The target is dephospho-CoA kinase from Zymomonas.

Target sequence: MIILGLTGSIAMGKSTVSRLFAQMKRPVFDADKVVHQLQAPNGRLLSAIGQAFPGVIDEKGVNRQKLGAQLLQKPEGFRRLEAIIHPAVVEELHLFLRKNRSHPLVIVDIPLLFEAGFTRSVDYIAVVSAPYWIQKRRAVSRPNMTESRFRGLLARQWPDRKKRQQADFIIENGRNIIALAAQVRQITGCLVGQGSR

Starting binder: DVIEELLEKLKNIGKLTKESLEEITKTAEEEKKEIKEIKDDSEEIKEKKKNQLEILDAIILVVNPPEGEGLTLLLSAPPNQ

Co-folded model of the target and the binder:
């Protein structure tokens, strides 16, 4: 079983690439969905997060604004939050890998693969990239996104150049969906060979 | 100062209206512009500007948590602290 880590900076179109792999019947571990489920109603991290950050739990699980506001007041809280969340994500990843061990290729989709230190959990890294002007245009076309907010979110991520330097595969998403799908097929063929499932 | 005022308002974020949250965002954006316009190239001032901009970006992120893609931002400390 080959584990392909899929990542990319905000607005590079990683979610489209992830969907293309899923359409090819490759198992996909979606780290954002997993973290959301761990913090949703009846999620297994509600007790630990509520004890570490009093008042942030409500009827919908972890309230992201309230948690963020406490992290602004006590920056050391980021390390405490990481200590709660990271082991749980690793456990979920191990369960996913065990369930899918018969598959020749699995996709581990982590937006912050480099920034959160998950590179050791994957065999190969694919970085989804596009020219900055396309990335920016895609970002600011989203509801409630401004150029300033986009730049602020980028500042919390590794620069795209640094990610590309560490990648085994670069998926160029500055063209059309046909060109993107061809790259996904080429990477799949490279990793599992022709005629693999 | 402006950053301290914004942080104080956010202690009660659960009681803030949508309009108040929008005002906080606008104030943070305006303060970012003013800080970027400071013309001083000393290493001390450059580091201070960097720290202030990082806090203001964090304030904007907390008020406007991104859907999906931003959820995992809680998995790591602020970058390059």
């Amino acid at each position: 079983m080959i584990i392909l880590g899929l990542t990319g900076s905000i607005a590079m179109g990683k979610s489209t690439v992830s969907r293309l792999f899923a359409q090819m019947k490759r198992p996909v571990f979606d780290a954002d969905k997993v973290v959301h489920q761990l913090q949703a109603p009846n999620g297994r991290l509600l007790s630990a997060i509520g004890q570490a950050f009093p008042g942030v739990i409500d009827e919908k699980g972890v309230n992201r604004q309230k948690l963020g506001a406490q992290l602004l007041q006590k920056p050391e809280g980021f390390r405490r939050l990481e200590a709660i969340i990271h082991p749980a994500v690793v456990e979920e990843l191990h369960l996913f890998l065990r369930k899918n061990r018969s598959h020749p290729l699995v996709i581990v989709d982590i937006p912050l693969l480099f920034e959160a230190g998950f590179t050791r959990s994957v065999d190969y890294i694919a970085v989804v990239s596009a020219p900055y002007w396309i990335q920016k245009r895609r970002a600011v076309s989203r509801p409630n996104m401004t150029e300033s907010r986009f730049r602020g979110l980028l500042a919390r991520q590794w620069p795209d150049r640094k990610k590309r330097q560490q990648a085994d595969f670069i998926i160029e998403n500055g063209r059309n969906i046909i060109a993107l799908a061809a790259q996904v097929r080429q990477i799949t063929g490279c990793l599992v060979g022709q005629g693999s499932r | 100062d402006v950053i301290e005022e914004l942080l104080e308002k956010l202690k009660n974020i659960g009681k803030l209206t949508k309009e108040s949250l929008e005002e906080i965002t606008k104030t943070a954006e305006e303060e970012k512009k003013e800080i970027k316009e400071i013309k001083d190239d000393s290493e001390e001032i450059k580091e201070k500007k960097k720290n202030q901009l990082e806090i203001l970006d964090a304030i904007i992120l907390v008020v406007n948590p991104p859907e999906g893609e931003g959820l995992t931002l809680l998995l790591s400390a602020p970058p390059n602290q």

All structures and outcomes here are computed predictions, untested by experiment.

What happens when the binder's Glu29 goes to Arg, Leu74 to Val and Ala77 to Arg? The design ranks lower. Position 29, in helix 2, loses its hydrogen bond to target Ser148, as does nearby binder Lys32, and all three new side chains only graze the target. No single mutation can be blamed.

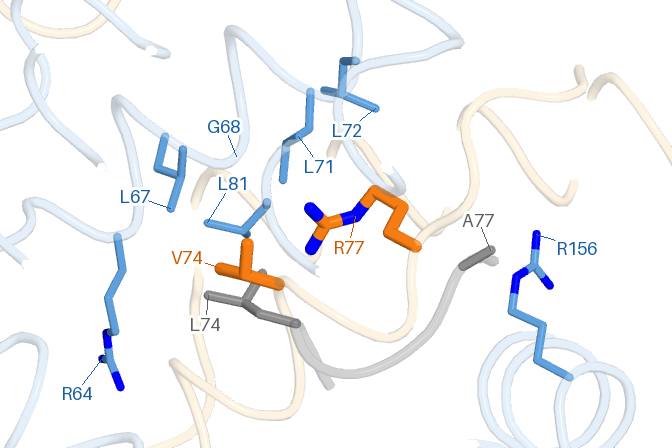
Leu74 to Val and Ala77 to Arg, with old side chains gray, new ones orange and target residues, including Leu71 and Arg156, blue. These views use one predicted model apiece and draw its polar contacts as dashes; the text goes by what most predictions agree on, which may be fewer bonds.

How does Val63 to Thr, in helix 3, fare? The modelled interaction gets weaker. The valine's backbone hydrogen-bonds to target Gln65, which threonine hardly touches. Although similar in size, the more polar side chain may change how that backbone sits.

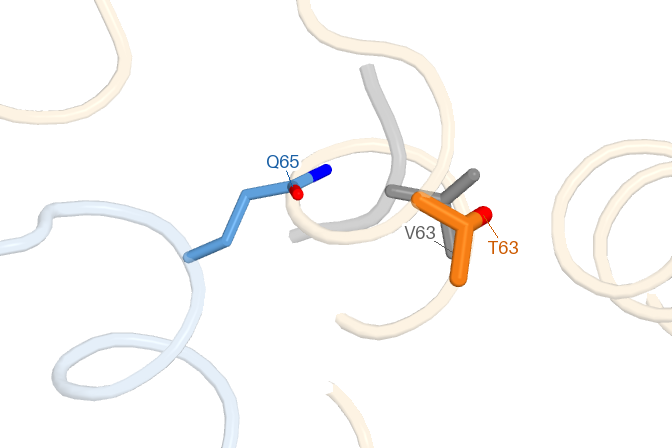
Val63 to Thr beside target Gln65.

And Val63 to Trp? This is a large predicted loss. The model finds no reliable binding arrangement, perhaps because the bulky ring cannot fit where the binder's backbone approaches target Gln65.

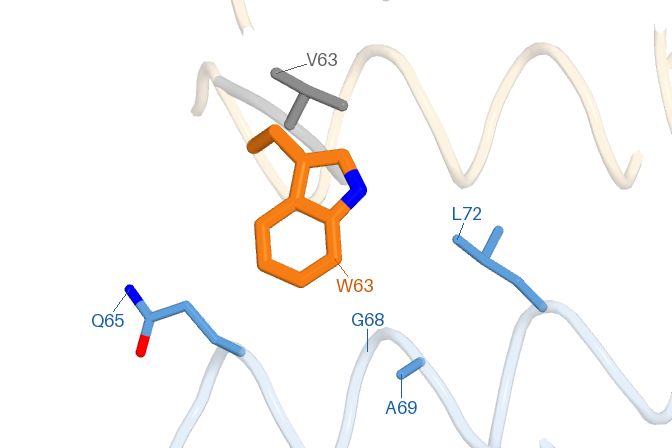
Val63 to Trp near target Gln65, Ala69 and Leu72.

What comes of combining Ile13 to Leu, Leu73 to Tyr and Pro78 to Asp? The design ranks far lower and cannot be placed with confidence. In the parent, the best design so far, loop residues Ile13 and Pro78 rest against target Ala69 and Phe78 respectively, while Leu73 in helix 4 meets target Leu112. Any of these nonpolar fits could be disturbed.

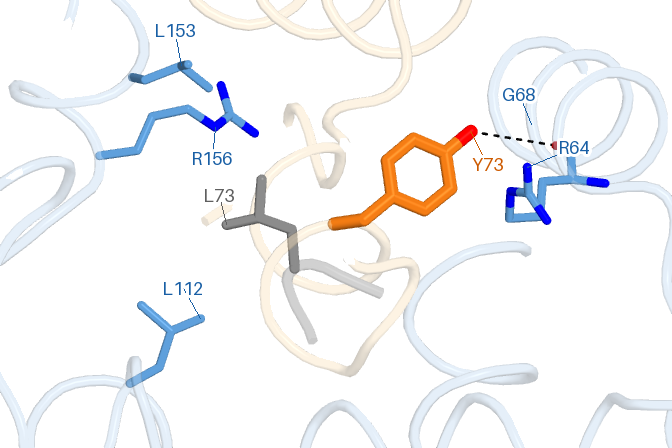
Leu73 to Tyr near target Leu112, Leu153 and Arg156.

How about Glu29 to Asn, Pro65 to Tyr and Leu73 to Ile? This step underperforms badly in silico, yielding no convincing complex. The original residues meet target Ser148, Gln65 and Leu112 respectively, so three separate contact sites change at once.

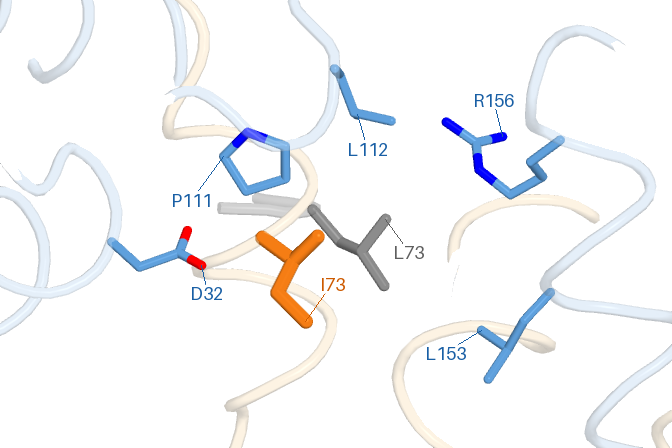
Leu73 to Ile near target Pro111, Leu112 and Leu153.

What does Pro65 to Tyr do alone? It is expected to give a much weaker binder, again without a dependable placement. This mutation could thus account for the previous loss, though it does not clear the other two. Proline lies against target Gln65, and its rigid ring probably shapes the loop between helices 3 and 4.

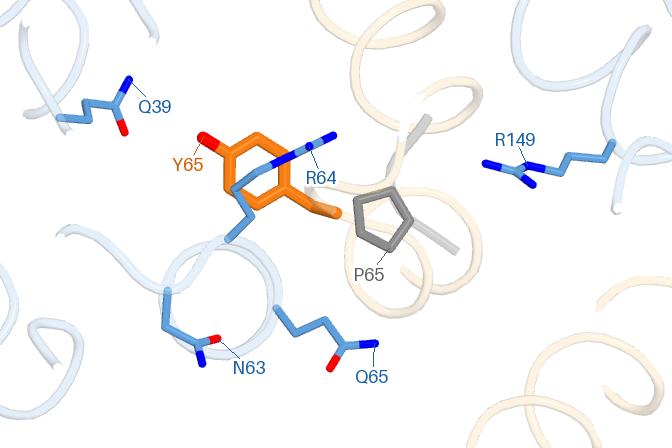
Pro65 to Tyr near target Arg64, Gln65 and Arg149.

Does Ile59 to Leu, in helix 3, make a difference? Yes, it ranks far lower. Leucine packs against target Leu72, which isoleucine only brushes, so the contacts do not explain the loss.

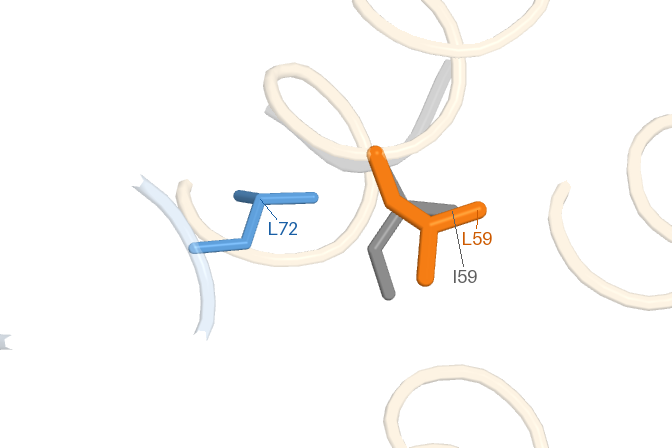
Ile59 to Leu beside target Leu72.

What follows from Glu54 to Ala, Asn64 to Gln and Leu74 to Phe? A large predicted gain makes this design the parent. Position 54, in helix 3, has no lasting target contact either way, and loop position 64 keeps its packing and backbone hydrogen bond with target Arg149. In helix 4, Leu74 only skims target Leu71, whereas Phe74 lies against target Arg64. Binder Leu61 also moves from target Arg156 to Arg149 and Gly152. A flat aromatic ring suits arginine, making Phe74 a plausible contributor, but its effect is not isolated.

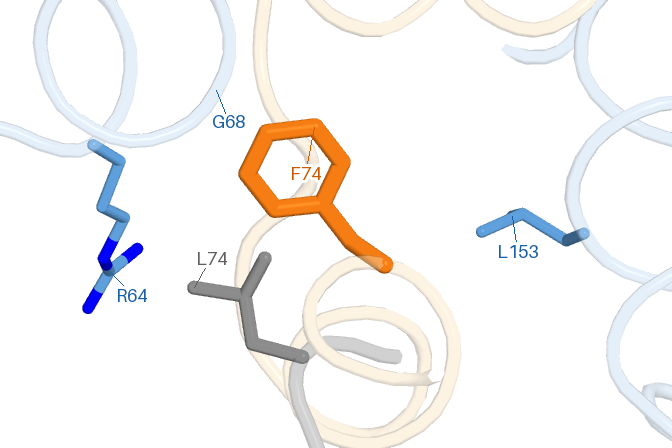
Leu74 to Phe near target Arg64, Gly68 and Leu153.

What if the binder's Leu71, in helix 4, goes to Trp? The modelled interaction gets stronger, and the mutation is carried forward. Leucine touches target His36 and Arg64; tryptophan keeps Arg64, reaches Leu67 and hydrogen-bonds to Gln39. Its broad ring, with an NH donor, seems suited to this partly polar site. Binder Phe74 also gains packing and a backbone hydrogen bond with target Arg156, although binder Glu69 loses its salt bridge to target Arg142.

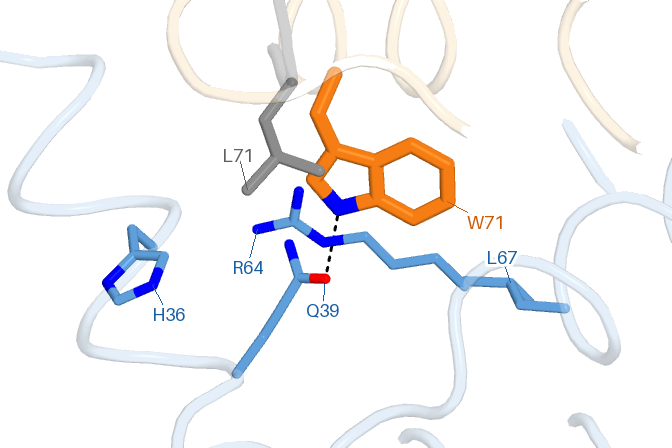
Leu71 to Trp among target His36, Gln39, Arg64 and Leu67.

How does Pro78 to Met, in the binder's tail, compare? It ranks far below the parent. Proline rests on target Phe78, while methionine settles against target Leu71 and the binder shifts. Binder Asp57 and Leu61 lose their contacts with target Gly152 and Arg149, suggesting that the tail helps position helix 3.

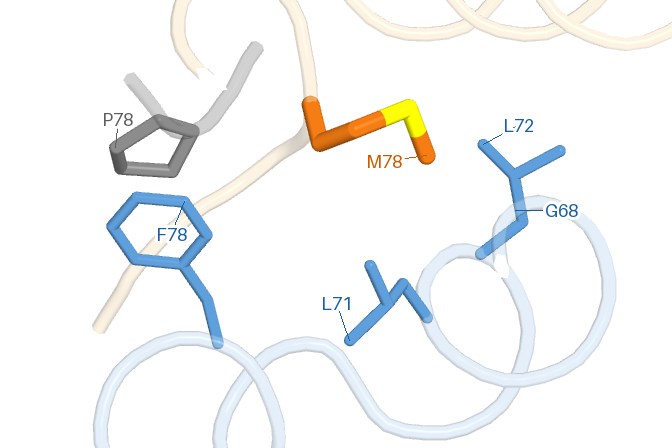
Pro78 to Met near target Leu71, Leu72 and Phe78.

What about Thr25 to Ala, in helix 2? The predicted loss is large. Neither residue contacts the target consistently, yet helix 3 again loses packing with target Gly152 and Arg149. The effect is presumably indirect.

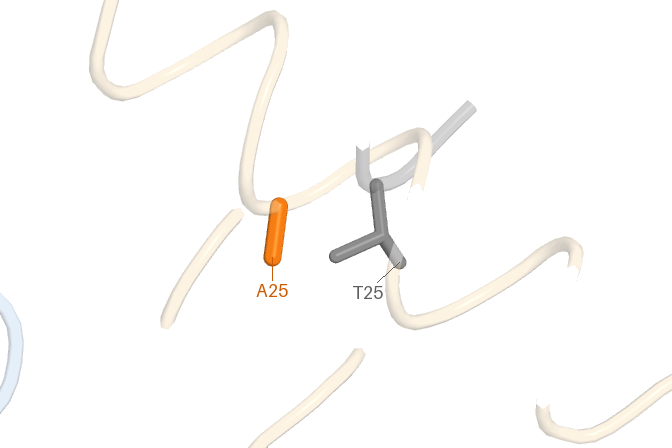
Thr25 to Ala, with no target residue close enough to draw.

Where do Ile13 to Trp, Ile59 to Ala and Gln81 to Asp lead? They give a design that ranks far lower and lacks a credible bound position. Binder Ile13 nestles against target Gln65, Lys66 and Ala69, while the other two hardly reach the target. Crowding by tryptophan is one possible cause, and lost support within the binder from shrinking Ile59 is another.

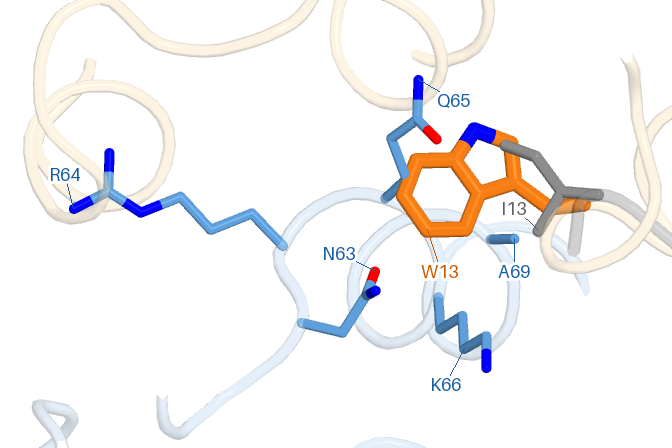
Ile13 to Trp near target Gln65, Lys66 and Ala69.

What is the effect of Leu75 to Gln, in helix 4? The modelled interaction gets much weaker. Leucine packs against target Leu81, but glutamine only grazes target Ile85 and Leu112, and the binder moves. A polar amide is probably a poor match for this greasy patch.

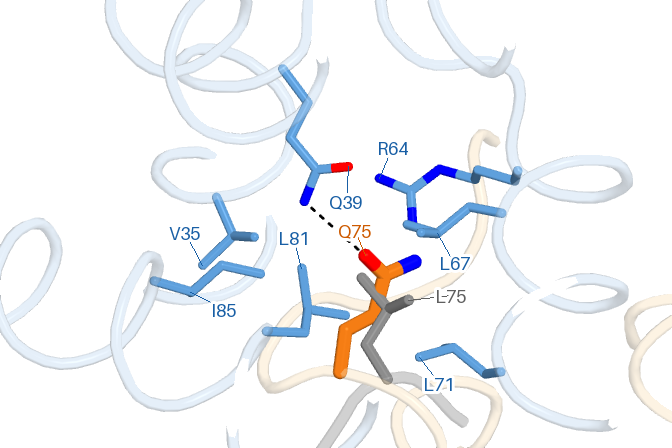
Leu75 to Gln near target Val35, Leu81 and Ile85.

How do Val63 to Ala, Pro78 to Met and Pro79 to Ser work together? They underperform the parent in silico. Ala63 retains the backbone hydrogen bond to target Gln65, and Ser79 stays on target Phe78 while adding a backbone hydrogen bond to Arg156. Met78, however, leaves target Phe78 for Gly68, Leu71 and Leu72, and the binder shifts. The loss is smaller than with Met78 alone, so one or both companions may compensate.

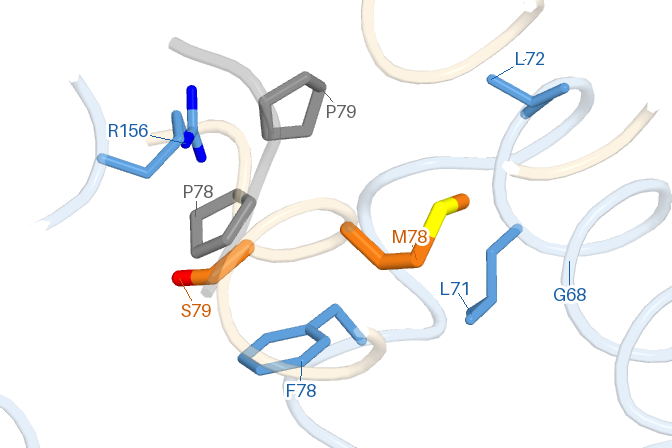
Pro78 to Met and Pro79 to Ser near target Leu71, Phe78 and Arg156.

What if Gln64 returns to Asn, Trp71 to Leu and Phe74 to Leu? The result is expected to be a much weaker binder. Asn64 keeps only its backbone bond to target Arg149, Leu71 loses target Gln39 and Leu67, and Leu74 trades target Gly68 and Arg156 for Leu153. Only Ala54 now differs from the start, so it alone cannot sustain the parent's predicted advantage.

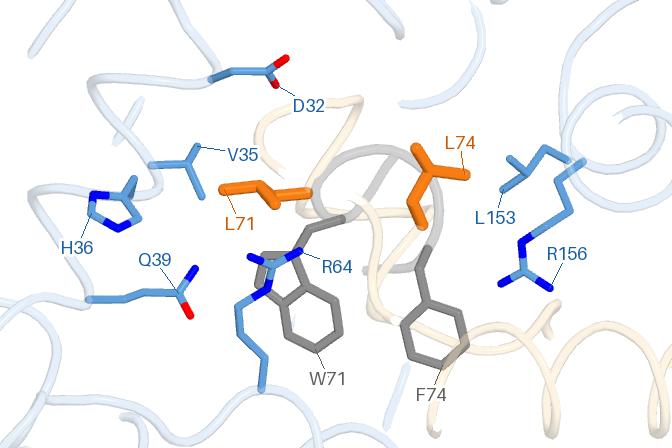
Trp71 to Leu and Phe74 to Leu near target Gln39, Arg64 and Arg156.

How does helix 3 respond to Ala58 to Lys? The design ranks far lower. Alanine sits just within reach of target Leu72 and Arg156, whereas lysine extends to target Phe78 and the binder is displaced. A long, positive side chain may fit poorly between a leucine and an arginine.

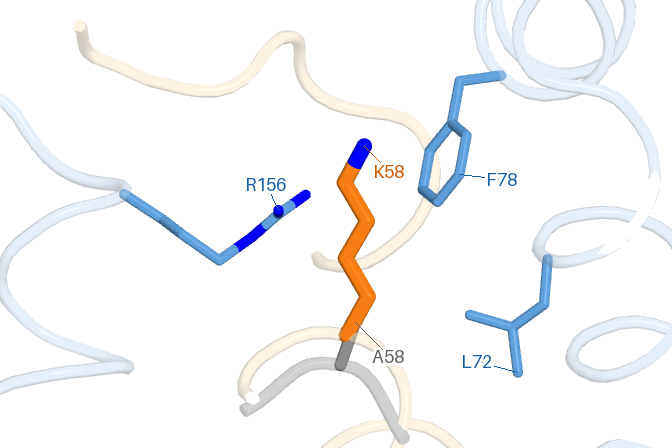
Ala58 to Lys near target Leu72, Phe78 and Arg156.

What results from Leu7 to Ser, Lys36 to Ser and Trp71 to Glu? This step brings a large predicted loss, with no trustworthy complex. Removing Lys36 might ease repulsion from target Arg151. However, Leu7 in helix 1 covers target Leu72, and Trp71 covers target Arg64 and Leu67, and smaller polar replacements would probably sacrifice that packing.

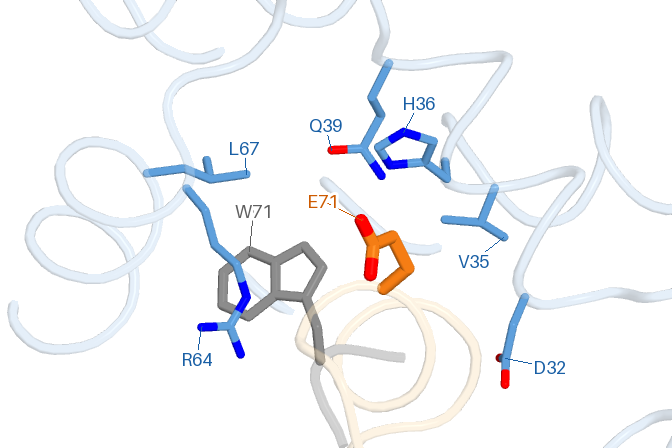
Trp71 to Glu near target Gln39, Arg64 and Leu67.

And Asn12 to Gly, in the loop after helix 1? It underperforms by a wide margin in silico. Neither residue holds a target contact, but binder Trp71 loses its hydrogen bond to target Gln39, and binder Leu61 leaves target Arg149. Glycine may loosen the loop, though local contacts offer no explanation.

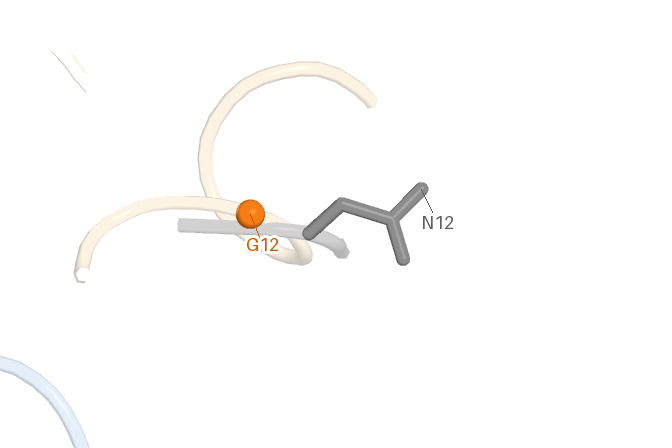
Asn12 to Gly, with no target residue near enough to show.

The best design overall carries Glu54 to Ala, Asn64 to Gln, Leu71 to Trp and Leu74 to Phe. It ranks far above the start, and its interface is predicted with confidence.

Final binder: DVIEELLEKLKNIGKLTKESLEEITKTAEEEKKEIKEIKDDSEEIKEKKKNQLAILDAIILVVQPPEGEGWTLFLSAPPNQ

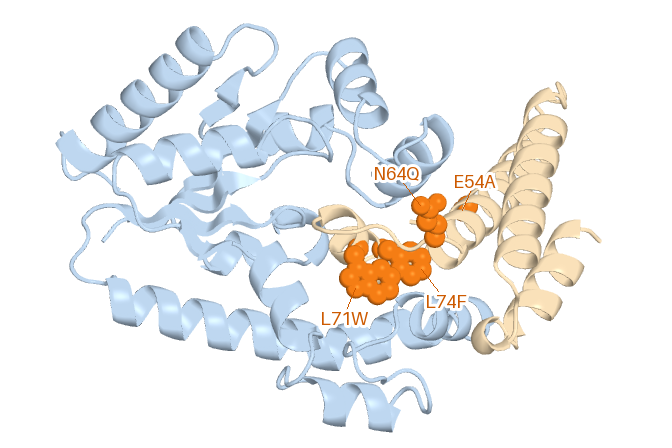
The final complex, with the target pale blue, the binder pale orange and the mutated side chains as orange spheres.

Against this target, the predictions favor large aromatic side chains on binder helix 4: Trp71 against target Gln39, Arg64 and Leu67, and probably Phe74 against target Gly68 and Arg156. Beside them, nonpolar Leu73 and Leu75 cover target Leu112 and Leu81. Binder Leu7, Ile13 and Val62 supply hydrophobic packing along the target helix bearing Ala69 and Leu72, while binder Ile60 and Leu61 rest on target Arg149.

The favored design also keeps hydrogen bonds from Glu29 and Lys32 to target Ser148, and backbone bonds from Val63 and Gln64 to target Gln65 and Arg149. The predictions favor retaining the prolines at binder positions 65 and 78, and avoiding threonine or tryptophan at 63, lysine at 58 and a polar amide at 75. They also argue for preserving Asn12, Thr25 and Ile59, which matter in the model despite having little or no contact with the target.